# Designing a minibinder for a halobacterial output domain

A glycine, the one amino acid with no side chain, sits between two isoleucines in a strand of our target, a halobacterial output domain-containing protein. It makes a small gap in an otherwise bulky, hydrophobic stretch, and this is the surface on which we follow a 66-residue minibinder, one mutation at a time. Every structure and outcome here is a computed prediction, with no binding measurements behind it.

Target sequence: MTLQEGQRVKLAADLRLTDPIEVSGAVIGILSLAADTAGTVEEVVEHVREDADVREYERLKSLLDSYGDGMPPESRRQLEEKVGALHPAWAAFQEQGPLVTVQVRFDNGLILSASPQDLYVSV

Starting binder: SKSRELLEELLKELEKNGIKVEIPKGEELPSDEAIREFVRFIFPNASPEEEERYFKAFKELIKEAQ

Backbone model:
């Protein structure tokens, strides 16, 4: 599910916002937002994901599909082995889906930019 | 009793805003200005009067954590 601009959301779990905050050289505290803190999605960004093994899988698979029938048997077998070795990485990448980050303006006035959409559920 | 009332007000406001704060033990006490900056960071929309109350409450909270 991809969140949309204007959508009402809430945090699915407590979210640590900071490492210990220092002001003028003194550590003051650590901030977290509580689960169920509500806000509104202001921005949705879908990122292009790249993976070297996935790219190589697609390249080799295309070669096999296009030219495999015309290859010497040993060459075809070696290509099939390489494609097979890369298939788990390709399959895992397909299951992850797109990387989506959002900017959420919480009702308390806090804005959290570039946060993974999985931090949120619909209200 | 007055300090406790201010602390209770701060804790209610933090809960209302969904903010949790953890105060590390054994640290040097922050300056008043550092505490005020922290309060302004947490409550950017607070009135000057609210900011002063939260500052006093936070100062007491930090002292108790020591």
């Amino acid at each position: 599910m991809t969140l949309q601009e204007g959508q009402r959301v809430k945090l699915a779990a407590d979210l640590r916002l900071t490492d210990p905050i220092e002001v003028s050289g003194a550590v003051i505290g650590i901030l977290s937002l509580a689960a169920d803190t509500a806000g509104t999605v202001e921005e949705v960004v879908e990122h292009v994901r790249e993976d070297a093994d996935v790219r190589e899988y697609e390249r080799l698979k295309s070669l096999l599909d296009s030219y495999g029938d015309g290859m010497p048997p040993e060459s075809r077998r070696q290509l099939e082995e390489k494609v097979g070795a890369l298939h788990p990485a390709w399959a895992a990448f397909q299951e992850q889906g797109p990387l989506v980050t959002v900017q959420v303006r919480f009702d308390n006035g806090l804005i959290l930019s570039a946060s993974p959409q999985d931090l949120y559920v619909s209200v | 009793s007055k300090s406790r009332e201010l602390l209770e007000e701060l804790l209610k406001e933090l809960e209302k805003n969904g903010i949790k704060v953890e105060i590390p033990k054994g640290e040097e006490l922050p300056s008043d200005e550092a505490i005020r900056e922290f309060v302004r960071f947490i409550f950017p929309n607070a009135s000057p009067e609210e900011e002063e109350r939260y500052f006093k409450a936070f100062k007491e909270l930090i002292k108790e954590a020591q």

Each mutant is compared with the working design, the best sequence up to that point. Mutations are always in the binder.

## The binder's second and third helices

The first mutant changes Ala57 to Gly in the third helix. The alanine has no contacts to describe, because the model cannot confidently place the starting binder on the target. The mutant ranks higher and becomes the working design. Gly57 has no steady contact with the target, so any benefit is probably indirect, perhaps through how the helices settle together.

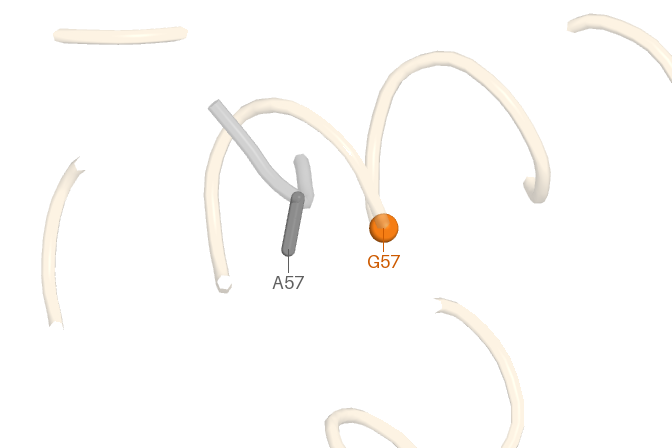
Ala57 to Gly, with no target residue near enough to draw; close-ups show the old side chain in gray, the new one in orange and target residues in blue. Dashes in these pictures mark polar contacts in a single prediction; some don't hold up in repeat predictions, and the text doesn't count them.

In the second helix, Phe38 rests against the target's Ile21, Ile28, Gly29 and Leu31. Changing Phe38 to Arg is expected to hurt badly, and the model no longer settles on a binding position. A charged group is probably a poor substitute for a flat ring on so greasy a patch.

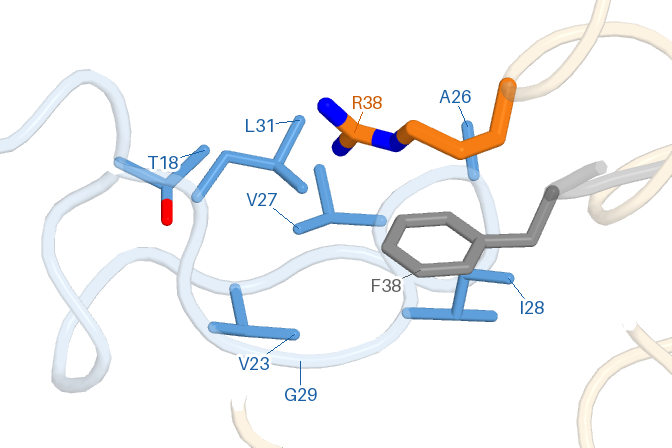
Phe38 to Arg, with the target's Val23, Ile28, Gly29 and Leu31 among the residues shown.

Phe38 to Met offers the same patch a flexible, hydrophobic side chain. This mutant ranks lower, again with an uncertain placement. Hydrophobicity alone seems insufficient, and the two results suggest that the ring's size and shape matter. Phe38 stays.

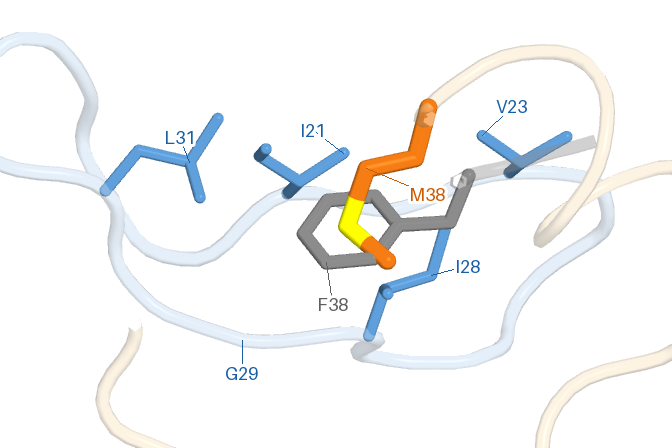
Phe38 to Met beside the target's Ile21, Ile28, Gly29 and Leu31.

## The binder's strand and the loop beyond it

Lys20, in the binder's strand, forms a salt bridge with the target's Asp14, touches Ala34 and shares a backbone hydrogen bond with Ser32. With Lys20 to Ala, the design ranks about the same, and the lysine is kept.

Ala20 retains only the backbone bond. Elsewhere, the binder's Glu22 gains a salt bridge to the target's Arg16, Phe41 reaches Leu110 and Phe58 reaches Ile28, while Phe41 and Ile42 let go of Leu31. Either the original salt bridge is worth little or these shifts make up for it.

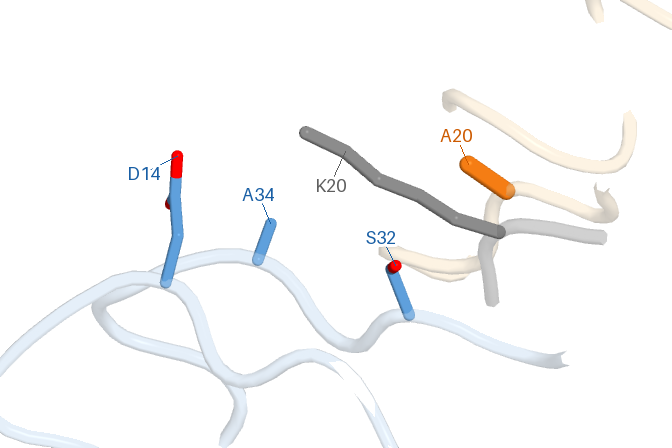
Lys20 to Ala near the target's Asp14, Ser32 and Ala34.

Glu27 sits in the following loop and only grazes the target's Val27. Glu27 to Lys reverses its charge. By the model, binding is about as likely as before, so the mutation is not adopted. Lys27 finds no steady partner, which fits a position at the fringe of the interface.

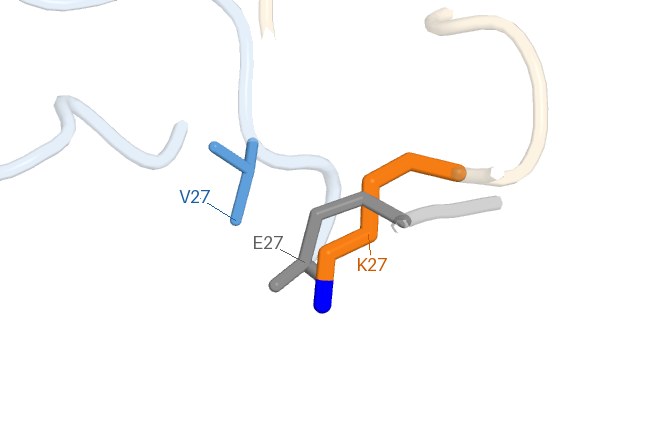
Glu27 to Lys next to the target's Val27.

Back in the strand, Val21 leans on the target's Leu31. The mutant carrying Val21 to Phe is inferior by the score and cannot be placed with confidence. A ring may be too bulky here, and it also gives up valine's branching near the backbone, which suits strands.

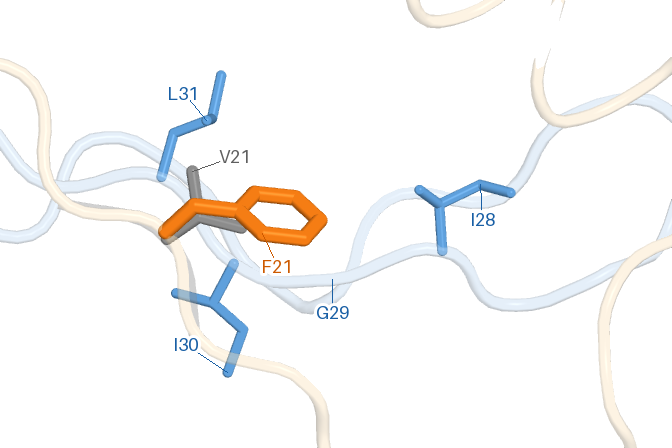
Val21 to Phe alongside the target's Ile28, Gly29, Ile30 and Leu31.

Its neighbor Glu22 lies against the target's Ile30, and their backbones share a hydrogen bond. Glu22 to Arg makes binding much less likely, by the model, and leaves no reliable picture of the complex. Arginine could in principle make the same backbone bond, so the side chain is the suspect. A positive charge may be unwelcome near the target's Arg16.

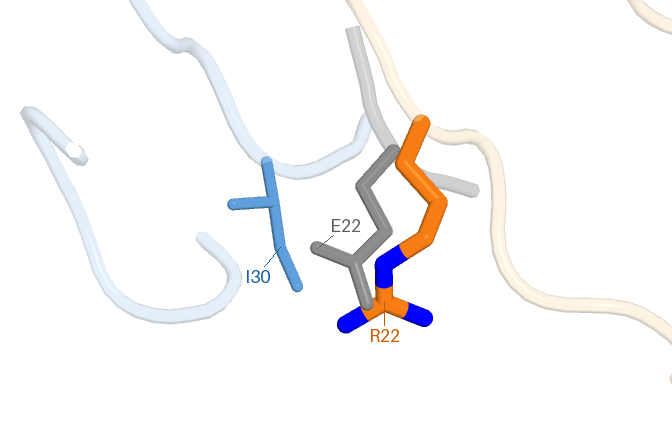
Glu22 to Arg beside the target's Ile30.

The loop residue Pro30 nestles against the target's Ile28. Pro30 to Ala ranks lower, with no well-defined position on the target. Proline probably offers both a small hydrophobic surface and a stiffer loop, and alanine gives less of each. None of these last three mutations is kept.

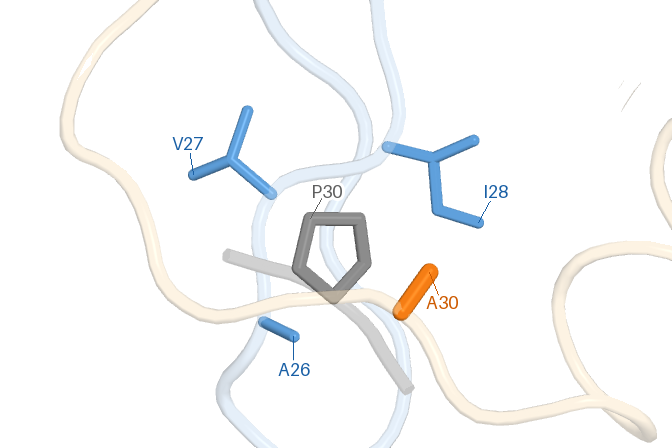
Pro30 to Ala near the target's Ala26, Val27 and Ile28.

Just past the strand, Pro24 touches only the target's Val27. Pro24 to Glu is far superior by the score and joins Gly57 in the working design.

Glu24 lies against the target's Pro20, Val27, Gly29 and Ile30 and makes a backbone hydrogen bond with Ile28, although the binder's Phe38 loses touch with Leu31. Proline has no backbone NH to donate, so replacing it plausibly lets the pairing between the two strands run further. The wider reach of the new side chain may contribute too.

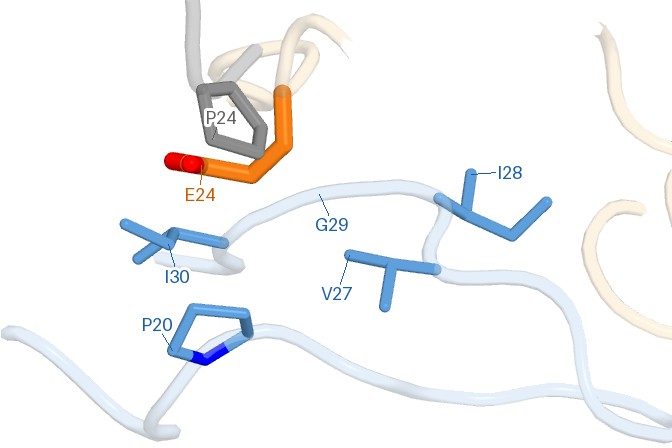
Pro24 to Glu with the target's Pro20, Val27, Ile28, Gly29 and Ile30.

Glu24 to Arg puts a longer, positive side chain among those same target residues. It ranks far lower, so the glutamate stays. Arg24 keeps the bond to Ile28 and the contacts with Val27, Gly29 and Ile30, but misses Pro20. The binder's Ile19 also parts from the target's Leu110, and Lys20 stops packing against Ser32. The backbone bond is apparently not enough, and glutamate's charge or fit seems to count as well.

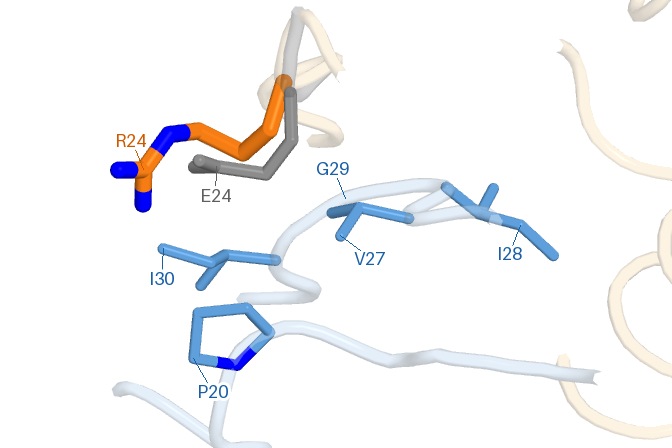
Glu24 to Arg with the target's Pro20, Val27, Ile28, Gly29 and Ile30.

## The flanks of the site

Glu37, in the second helix, rests on the target's Val23. Glu37 to Asn is expected to hurt a great deal, and the binder's position becomes uncertain. Asparagine is shorter, with less carbon to lay against a valine, and it is less at home in a helix. Either could be responsible, as could the lost charge.

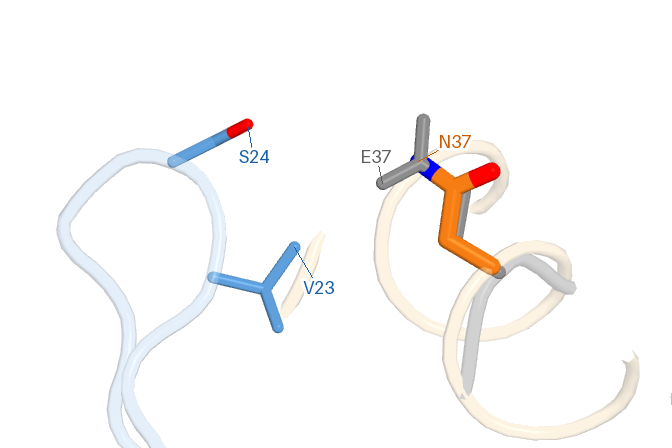
Glu37 to Asn beside the target's Val23 and Ser24.

On the other flank, Gly18 links the first helix to the strand and makes a backbone hydrogen bond with the target's Ala34. Gly18 to Val is far inferior by the score, and the model finds no convincing arrangement of the two proteins. Glycine can adopt backbone angles that valine strongly resists, and this turn may need them. Both Glu37 and Gly18 remain.

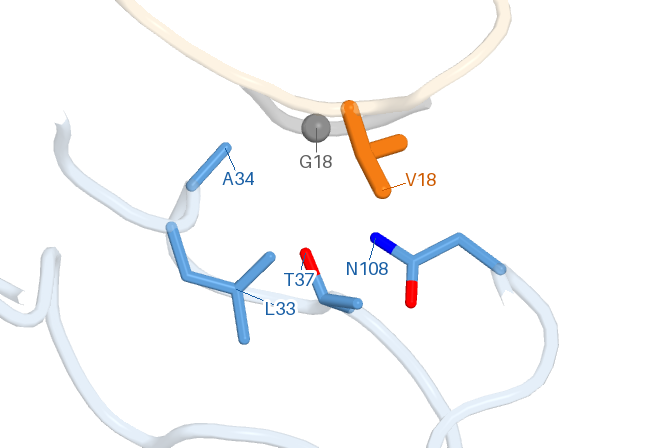
Gly18 to Val near the target's Leu33, Ala34, Thr37 and Asn108.

## The first helix and the strand that follows

Leu14 belongs to the first helix and has no steady contact with the target. With Leu14 to Met, the design is much more likely to bind, by the model, and this mutant takes over as the working design.

Met14 makes no steady target contact either. The changes appear elsewhere: the binder's Phe41 picks up the target's Ile21, Pro44 meets Leu110 and Phe58 meets Ile28, while Ile19 leaves Leu110. The flexible methionine may repack the binder's interior so that its helices sit better on the target, though the contacts alone cannot establish this.

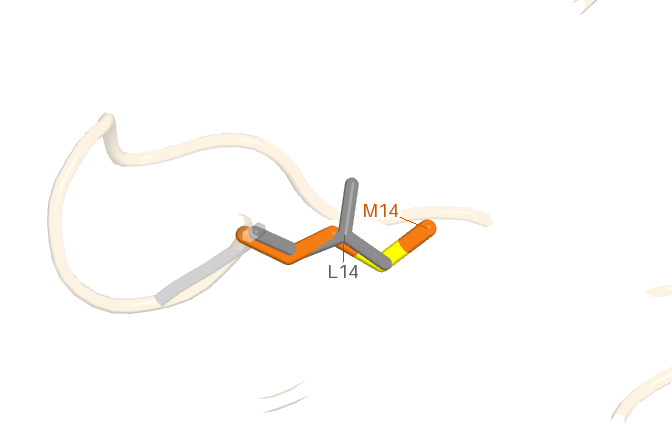
Leu14 to Met, with no target residue close enough to be shown.

Gly18 still holds its backbone bond to the target's Ala34 when the next mutant changes Gly18 to Leu. The design ranks much lower. Leu18 keeps the bond and adds contacts with Ala34 and Thr37. The binder's Ile19 regains Leu110 and Pro30 reaches Ala26, while Lys20 no longer packs against Ser32. Extra contacts probably cannot repay the strain of a side chain in this turn.

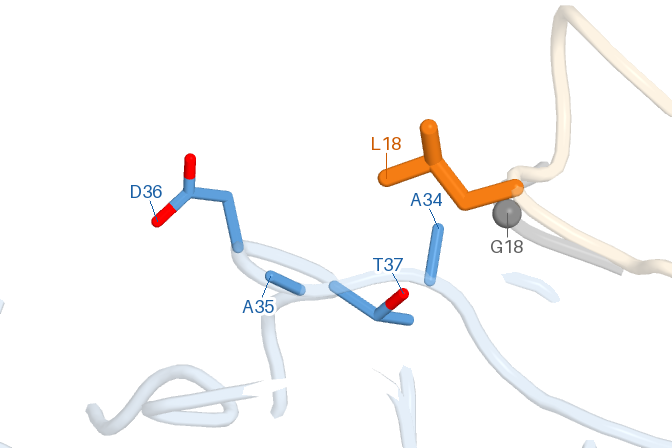
Gly18 to Leu beside the target's Ala34, Ala35, Asp36 and Thr37.

In the working design, Glu22 pairs with the target's Ile30 through its backbone. Glu22 to Ile, a hydrophobic residue that generally suits strands, is expected to hurt severely. The backbone bond survives, but the binder's Phe41 loses Ile21 and Pro44 loses Leu110. Since arginine fares poorly too, the negative charge may be what matters, although the working design shows no salt bridge here to confirm it.

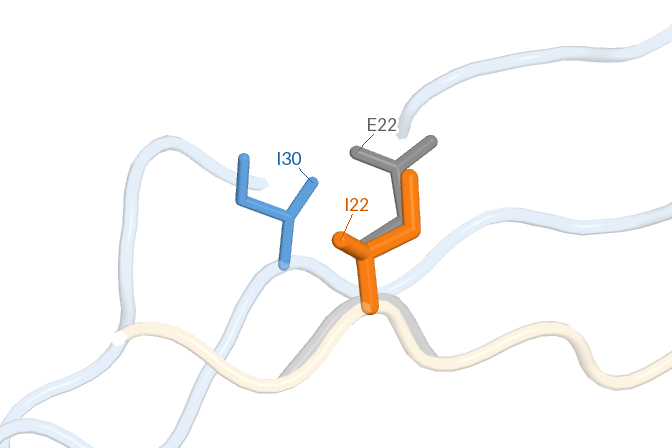
Glu22 to Ile next to the target's Ile30.

Val21 by now only brushes the target's Ile30 and Leu31. Val21 to Leu adds a single carbon and moves the branch outward, and the result is far inferior by the score. Leu21 presses against Gly29 and Leu31, while the Phe41 contact with Ile21 and the Pro44 contact with Leu110 both vanish. As with phenylalanine, a larger residue here may nudge the rest of the binder out of place.

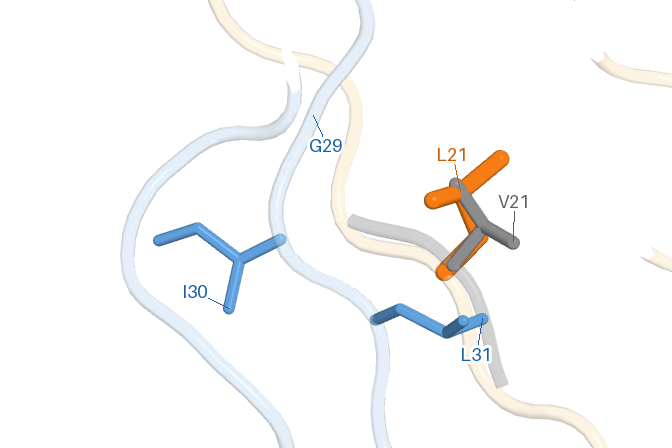
Val21 to Leu with the target's Gly29, Ile30 and Leu31.

Gly18 to Asp brings a short, charged side chain to the turn bonded to the target's Ala34. By the model, this mutant is far less likely to bind. Asp18 preserves the bond and touches Thr37, but the binder's Lys20 again loses its packing against Ser32. Valine, leucine and aspartate differ widely yet all rank far below glycine, which suggests that having no side chain is the advantage. The working design keeps Gly18, Val21 and Glu22.

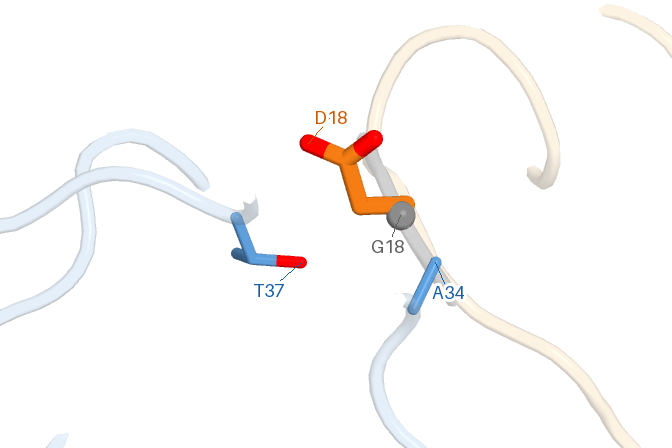
Gly18 to Asp near the target's Ala34 and Thr37.

## The whole interface

The best design overall carries Ala57 to Gly, Pro24 to Glu and Leu14 to Met. It ranks far higher than the starting binder, and its predicted interface is confident.

Final binder: SKSRELLEELLKEMEKNGIKVEIEKGEELPSDEAIREFVRFIFPNASPEEEERYFKGFKELIKEAQ

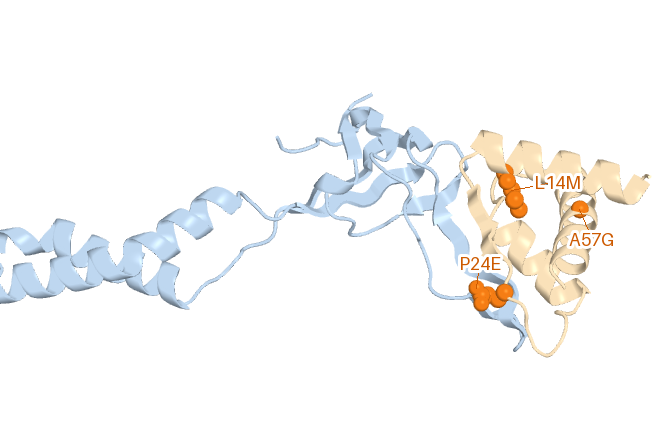
The final complex, with the target in pale blue, the binder in pale orange and the side chains that differ from the start as orange spheres.

The predictions favor a binder that pairs backbone to backbone with the target's strand. The binder's Gly18, Lys20, Glu22 and Glu24 bond to the target's Ala34, Ser32, Ile30 and Ile28, respectively, with Asn17 adding a hydrogen bond to Asn108. Along this stretch the model prefers glycine at 18, a compact valine at 21 and glutamates at 22 and 24. Lys20's salt bridge to Asp14 appears dispensable, and the charge at binder position 27 seems to matter little.

Beside the strand, the predictions favor covering the target's hydrophobic face. The binder's Phe38 lies on Ile21 and Ile28, where its ring outranks both alternatives, while Pro30 meets Ile28 and Glu37 meets Val23. Phe41, Ile42, Pro44 and Phe58 extend the cover across Ile21, Leu31, Leu110 and Ile28, though none is mutated here. Met14 and Gly57 are preferred without steadily touching the target.

The changes to avoid, by these predictions, are a side chain at binder position 18, extra bulk at 21, arginine at 22, 24 or 38, isoleucine at 22, proline at 24, and shorter replacements for Pro30 or Glu37.